# Fitting a small strand-based binder to a fungal amidohydrolase-related protein

A surface that mixes greasy side chains, charges and exposed backbone poses a chemical problem: a binder must cover the nonpolar patches while finding partners for the polar groups it takes away from water. The target here, an amidohydrolase-related domain-containing protein from leotiomyceta, offered such a surface to a 63-residue minibinder. Every structure and binding verdict below came from computation, with no experimental measurement behind it.

Target sequence: MIVPDSTRFQDMSIFKCGVGHSLHALGMVTNGVFDRHPKAQVILGHLAEHTPFDMWRFNHCLRIARRSLSLDCKKTIREYFNENFWVTTSGHFSTTTLNFVKDQVNADRIFFSVDHPFEKFEDGCDWFDGAEMNTGDRLKIGRENAKDLSKLGEYKDSDAKVV

Starting binder: EPFPWEPIRVEREYRRGPGGENIYTQIVTYRNRYDPSVVRRVRITVIERPDGILIPILEPAPV

Modelled complex:
Amino acid sequence: MIVPDSTRFQDMSIFKCGVGHSLHALGMVTNGVFDRHPKAQVILGHLAEHTPFDMWRFNHCLRIARRSLSLDCKKTIREYFNENFWVTTSGHFSTTTLNFVKDQVNADRIFFSVDHPFEKFEDGCDWFDGAEMNTGDRLKIGRENAKDLSKLGEYKDSDAKVV
Amino acid sequence: EPFPWEPIRVEREYRRGPGGENIYTQIVTYRNRYDPSVVRRVRITVIERPDGILIPILEPAPV
């Protein structure tokens, strides 16, 4: 999912992508998209798939390719993930995997989400309510990261819809 | 070079759900800067549980 060069949903173009979202995102990195558009944001579901697992290897290969292919991208994959990517739990309700992903990317860039209607809210919520994590990460992943990104504080009483 | 998608409209509403949750919806209309006849719309729904947990849903909005 691709978001314009703003840190807020309201300023954004978002696409629902199929299988291989992380491969598409890595292609954007190697093509220098985030070097030309440093404020652009991309949302990756499924805990960013294989990318957190292969983080070191991708950086290693990128260093080698950059020397031989004159790539325009200037940063490590981890730096792009901290600046240009968001990671969601949708489609991947695994506490062990989430804890691993937190070690690979910043918890400030991860938020709880569910692939409605393909996933039941109850299943995601039951998992998240029972997931073992420290209180600070739970607050970030379960509320504050999504609150900031979605600008919930900017809704007005006049936006309320009366049934 | 500017990013090709420019937000030109944001439509907001929220309502109370049957379980006491708050349901925030915004629809953002983007226009392509290089072809202004091309537009895309995205619906962003955030469900806020009574205990404060947020559940965002991001999907293309119909025309």

Each variant was made from, and compared with, the best design up to that point, called the reference.

## The binder's fourth and second strands

Per the model, Leu54His with Ile57Val probably impaired recognition of the target. His54 kept the backbone hydrogen bond to target Gly142 and stayed against Arg143 and Lys147, but lost the leucine's packing on Ala146 and Leu152. Val57 still touched target Phe121, and the pose shifted. A polar ring may suit that nonpolar patch poorly, though neither replacement was tested alone.

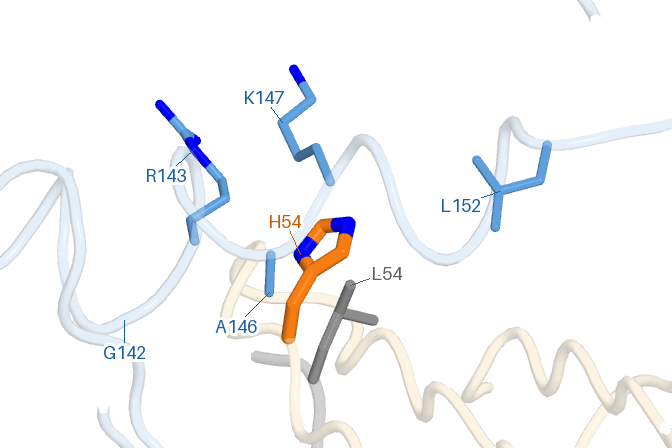
Leu54His near target Gly142, Arg143, Ala146, Lys147 and Leu152, with the old side chain gray, the new one orange and target residues blue. The close-ups each come from a single predicted structure, whose polar contacts are dashed; the text counts only contacts that most of the models share.

For this binder, Gln26Tyr with Pro56Ile was predicted to hinder binding severely. Gln26 had hydrogen-bonded to the backbone of target Ser150, while Pro56 had nestled against target Phe111, Ser113 and Ala146. Both new residues were bulkier, so crowding was possible, but the variant gave no trustworthy complex to inspect.

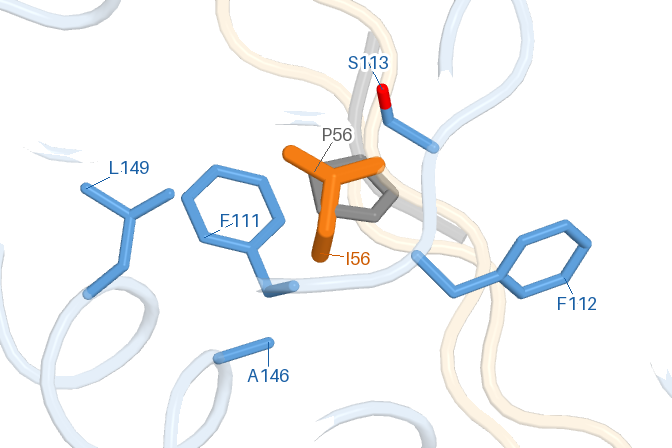
Pro56Ile among target Phe111, Phe112, Ser113, Ala146 and Leu149.

The modelled interface after Tyr24Phe and Val28Ala was plausibly as stable as before. Phe24 covered target Leu152 and Tyr155 as the tyrosine had, suggesting that the hydroxyl was dispensable. Position 28 made no lasting contact either way. The pose shifted and shed some polar links, and the starting design remained the reference.

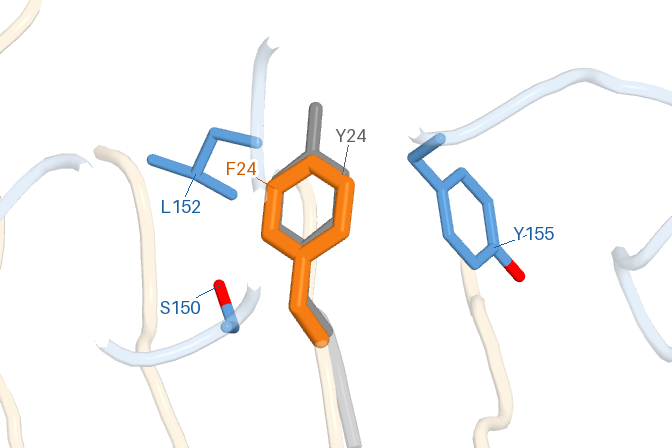
Tyr24Phe beside target Ser150, Leu152 and Tyr155.

## The stretch facing target Phe111 to Val114

Phe3Pro with Pro56Ile probably caused a large loss of recognition, according to the model. Binder Phe3 had rested on target His37, and no reliable placement emerged for the variant. Ile56 had now featured in both severe setbacks, which cast suspicion on it without clearing its partners.

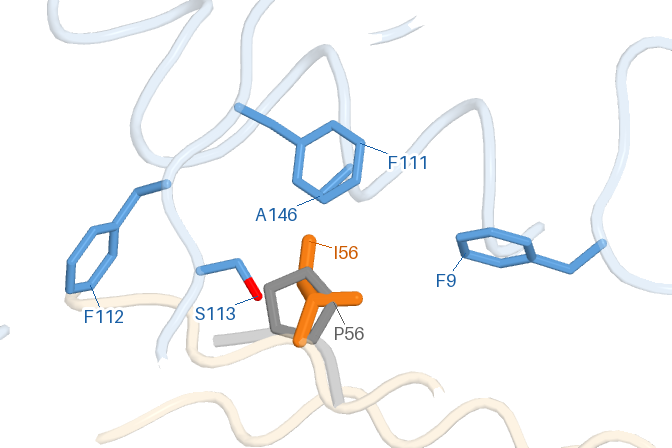
Pro56Ile, laid onto the earlier design's pose, near target Phe9, Phe111, Phe112, Ser113 and Ala146.

Glu48Pro with Ile53Met was expected to hinder binding greatly. Glu48 had formed a salt bridge with target Arg143, and Ile53 had packed against target Phe112 and Gly142. Proline removed both the charge and a backbone NH from a strand, while methionine added flexibility. Either might explain why the binder could not be placed with confidence.

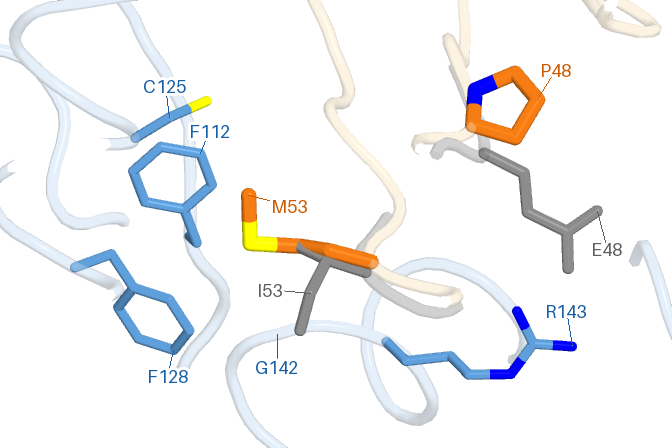
Ile53Met and Glu48Pro near target Phe112, Cys125, Phe128, Gly142 and Arg143.

After Arg12Glu and Ile55Pro, the computed interface was plausibly far less stable, and its geometry was uncertain. The first replacement reversed a charge that had paired with target Glu154. The second put a poor strand former where isoleucine had filled the space among target Phe112, Val114 and Phe121.

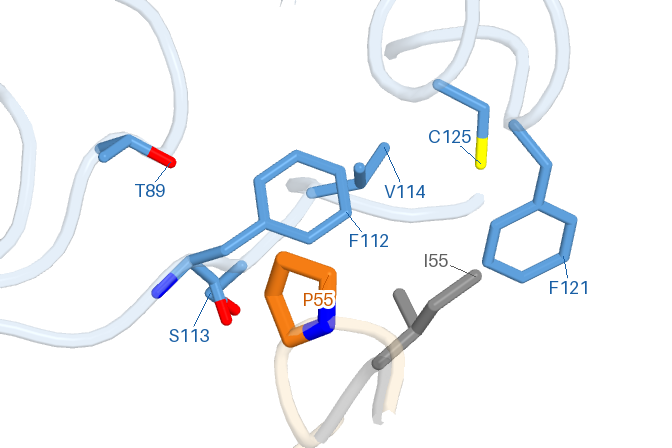
Ile55Pro, laid onto the earlier design's pose, near target Phe112, Ser113, Val114, Phe121 and Cys125.

The model indicated that Ile55Val with Pro56Ser probably enhanced recognition. Val55 retained the isoleucine's hydrophobic partners. Ser56 gave up contact with target Ala146 but kept the hydrogen bond to Ser113 and added backbone-to-backbone bonds with Phe112 and Val114. Binder Ile53 also reached target Phe128, and binder Leu58 reached Phe111.

Unlike proline, serine has a backbone NH to donate, so closer strand pairing was a reasonable explanation, perhaps assisted by the smaller valine. Both replacements entered the new reference.

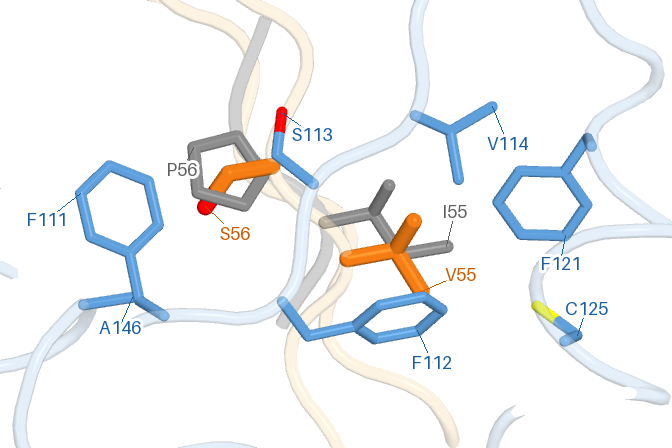
Pro56Ser and Ile55Val along target Phe111, Phe112, Ser113, Val114 and Phe121.

## The N-terminal loop and the charged rim

For this binder, Phe3Trp with Arg49Asn was predicted to hinder binding badly, leaving no credible pose. In the new reference, Phe3 sat against target Ile2, Val3, Pro4, His37 and Ala40, where a larger ring might not have fitted. Asparagine also could not reproduce the salt bridge from Arg49 to target Asp129.

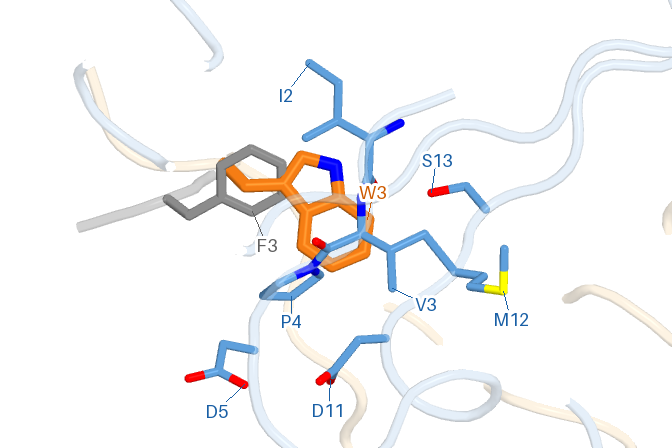
Phe3Trp, laid onto the earlier design's pose, near target Ile2, Val3, Pro4, Asp5 and Ser13.

With Arg12Glu and Ser56Pro, the modelled interface was plausibly less stable. Glu12 lost the arginine's salt bridge to target Glu154 and its packing on Tyr155. Pro56 kept hydrogen bonds to target Ser113 and Val114 but lost the one to Phe112, as its missing NH would suggest. The pose shifted, and the cost could not be divided between charge reversal and poorer pairing.

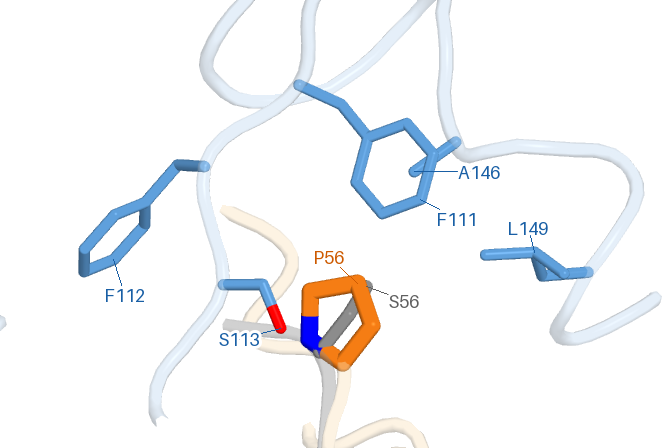
Ser56Pro beside target Phe111, Phe112, Ser113, Ala146 and Leu149.

Per the model, Glu48Asn with Glu59Asp probably impaired recognition severely, and no dependable complex was found. Glu59 had only grazed target Lys16 and His116, and aspartate preserved its charge. Removing the acid that paired with target Arg143 looked the likelier cause, in keeping with the variant carrying Glu48Pro.

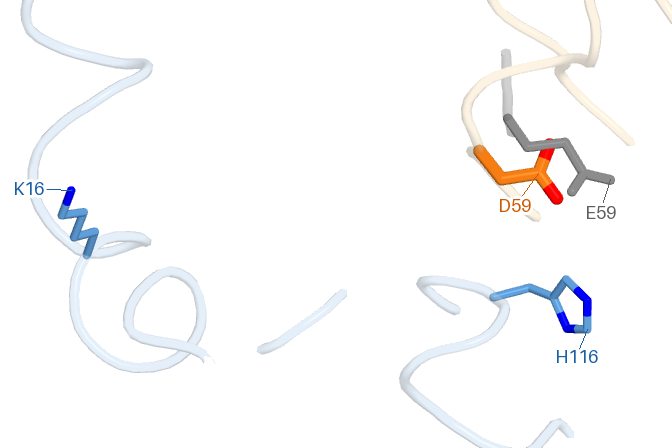
Glu59Asp near target Lys16 and His116.

Gln26Glu with Ile44Met was computed to be roughly binding-neutral. Position 26 only brushed the target before and after. Met44 exchanged the isoleucine's contact with target Phe9 for packing on Phe111 and Ser150, while binder Val10 and Tyr30 lost some contacts. The gains and losses apparently balanced, and neither replacement was kept.

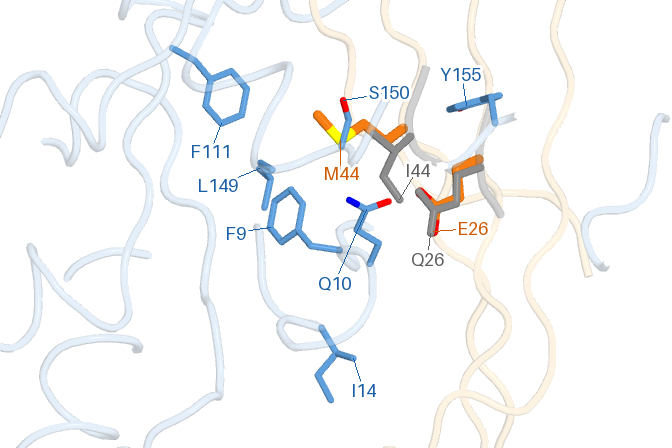
Ile44Met and Gln26Glu near target Phe9, Gln10, Phe111, Ser150 and Tyr155.

The predicted interface after Phe3Leu and Arg49Glu was plausibly much less stable, with no well-defined arrangement. Leucine offered less surface than the ring that had covered target His37 and its neighbours. Glu49 put a negative charge where arginine had paired with target Asp129, which binder Asp51 already approached, so repulsion may have contributed.

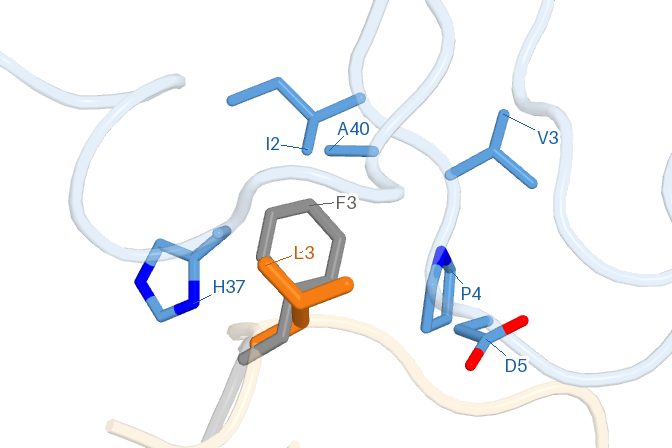
Phe3Leu, laid onto the earlier design's pose, near target Ile2, Val3, Pro4, His37 and Ala40.

## Nonpolar side chains along the fourth strand

By the model's account, Glu6Leu with Val55Phe probably damaged recognition heavily. Glu6 had no persistent partner on the target, whereas Val55 lay among target Phe112, Val114 and Phe121. That space had accepted both valine and isoleucine, but a phenyl ring may have been too large. Without a convincing pose, this remained an inference.

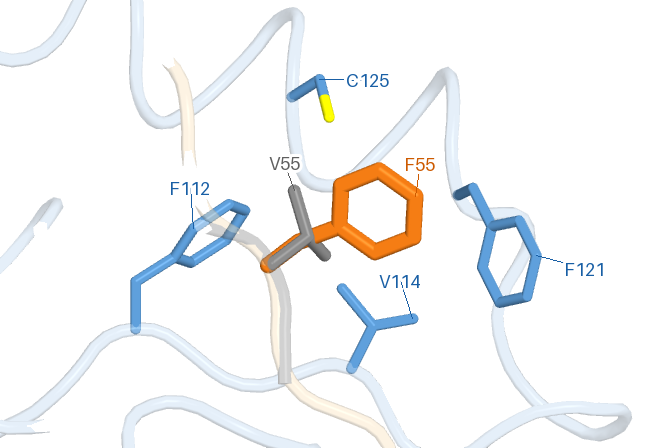
Val55Phe among target Phe112, Val114, Phe121 and Cys125.

Leu54Ile with Leu58Ile was predicted to hinder binding sharply, and the binder found no reliable position. Leu54 had packed on target Arg143, Ala146, Lys147 and Leu152, and Leu58 on target Phe9, Ile14, Ile43 and Phe111. Isoleucine is similarly greasy but branches nearer the backbone, so shape seemed to matter at one or both sites.

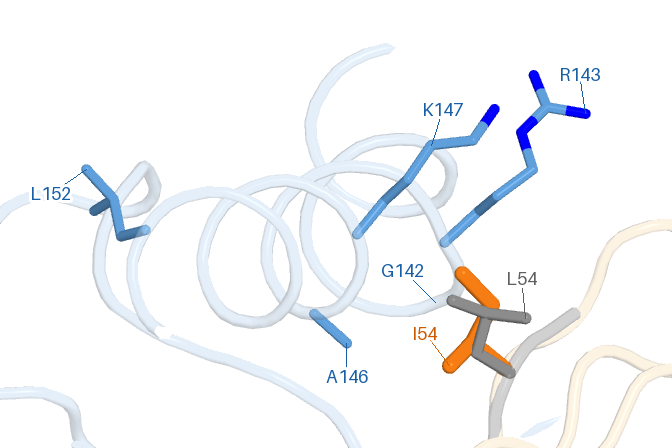
Leu54Ile beside target Gly142, Arg143, Ala146, Lys147 and Leu152.

Following Ile44Asn and Leu58Val, the computed interface was plausibly less stable. Asn44 traded packing on target Phe9 for a hydrogen bond to Ser150. The shorter Val58 only skimmed target Lys16 and Ile43, abandoning the leucine's snug fit. The new polar link apparently did not repay the lost hydrophobic contact.

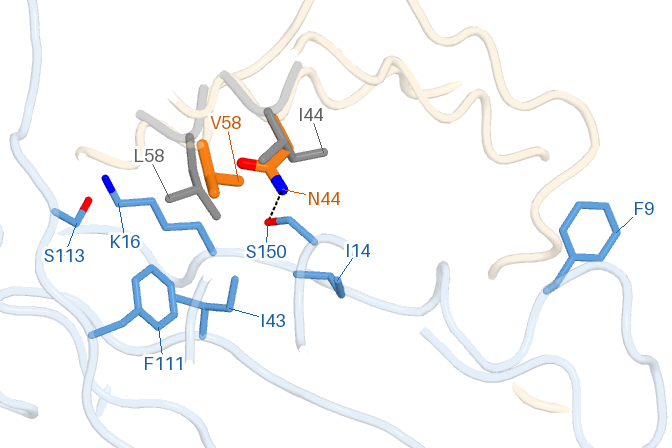
Leu58Val and Ile44Asn near target Phe9, Ile14, Lys16, Ile43, Phe111 and Ser150.

## The N-terminus and the paired backbone

Per the model, Glu1Pro with Glu6Asp probably enhanced recognition. Glu1 had only lightly touched target His37, and neither new residue held a steady contact, so their own interactions did not explain the gain.

The surroundings did change. Binder Phe3 left target His37 and now packed on Ser13, Met28, Val33, Ala40 and Val42. Binder Pro4 and Tyr34 engaged His37, and binder Arg12 gained a hydrogen bond to the backbone of target Glu154. The replacements may have helped indirectly by resettling the N-terminus, and both were carried into the reference.

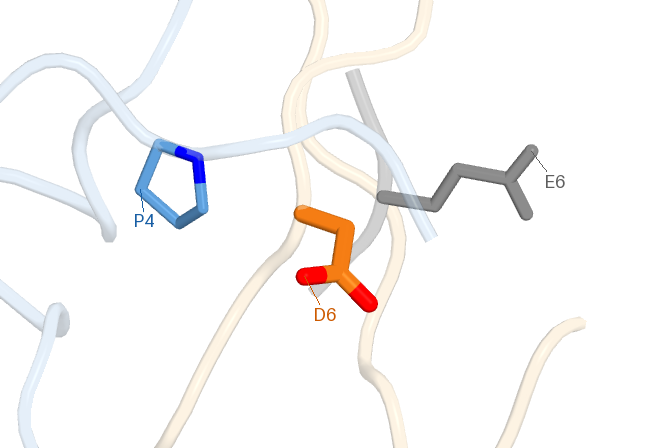
Glu6Asp near target Pro4.

For this binder, Phe3His with Ser56Thr was expected to hinder binding. His3 held no lasting contact, vacating the largely nonpolar patch around target Met28 and Val33. Thr56 kept hydrogen bonds to target Ser113 and Val114 but lost the backbone bond to Phe112. Since threonine has an NH, its extra methyl may have disturbed the fit, though either replacement could account for the outcome.

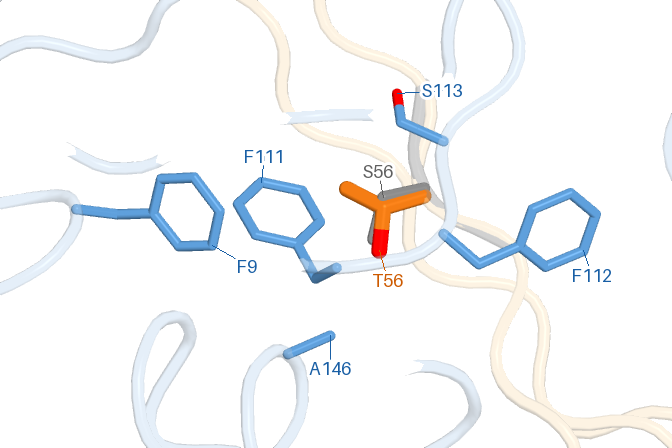
Ser56Thr beside target Phe9, Phe111, Phe112, Ser113 and Ala146.

The modelled interface after Leu54Ile and Ser56Ile was plausibly far less stable, and no pose could be trusted. Both positions had hydrogen-bonded to the target's backbone, at Gly142 and around Ser113 respectively. Branching close to the main chain might have obstructed that approach, although each isoleucine had only ever appeared alongside another replacement.

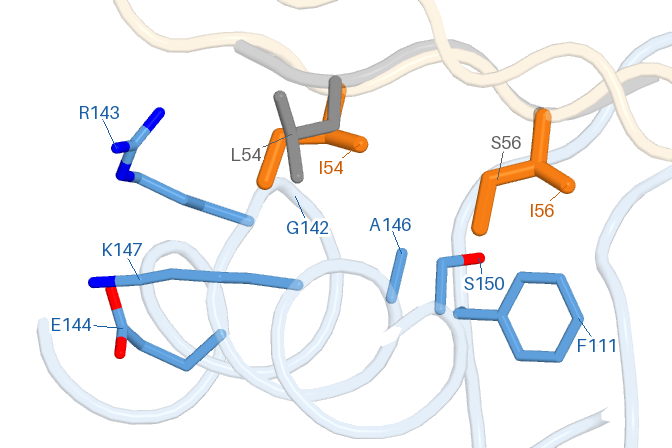
Ser56Ile and Leu54Ile, laid onto the earlier design's pose, near target Phe111, Gly142, Arg143, Ala146, Lys147 and Ser150.

## What the target wants from a binder

The best design carried Glu1Pro, Glu6Asp, Ile55Val and Pro56Ser. Its complex was predicted with confidence, and its computed binding was far better than the starting design's.

Final binder: PPFPWDPIRVEREYRRGPGGENIYTQIVTYRNRYDPSVVRRVRITVIERPDGILVSILEPAPV

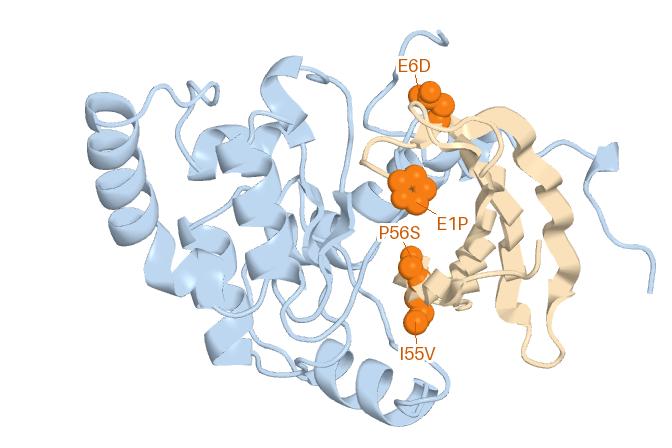
The whole final complex, with the target pale blue, the binder pale orange and side chains that differ from the start shown as orange spheres.

The predictions favored a fourth strand paired closely with the target's backbone at Gly142 and from Phe112 to Val114. Along it, they preferred serine at binder position 56, small and with a free NH, and a compact aliphatic residue such as valine at 55. Leucine suited both 54, against target Ala146 and Leu152, and 58, against target Phe9, Ile43 and Phe111.

Around that core, the predictions favored phenylalanine at binder position 3, with Pro1 and Asp6 nearby, an aromatic ring at 24 and a nonpolar residue at 44. They also favored complementary charges: binder Glu48 for target Arg143, binder Arg49 for target Asp129, and binder Arg12 for the acidic region of target Glu154 and Asp159.

Because replacements came in pairs, the warnings are tentative for any single position. The predictions argued against removing or reversing those charges, putting proline at 48, 55 or 56, placing a bulky ring at 55, and swapping the leucines at 54 and 58 or the serine at 56 for residues that branch next to the backbone.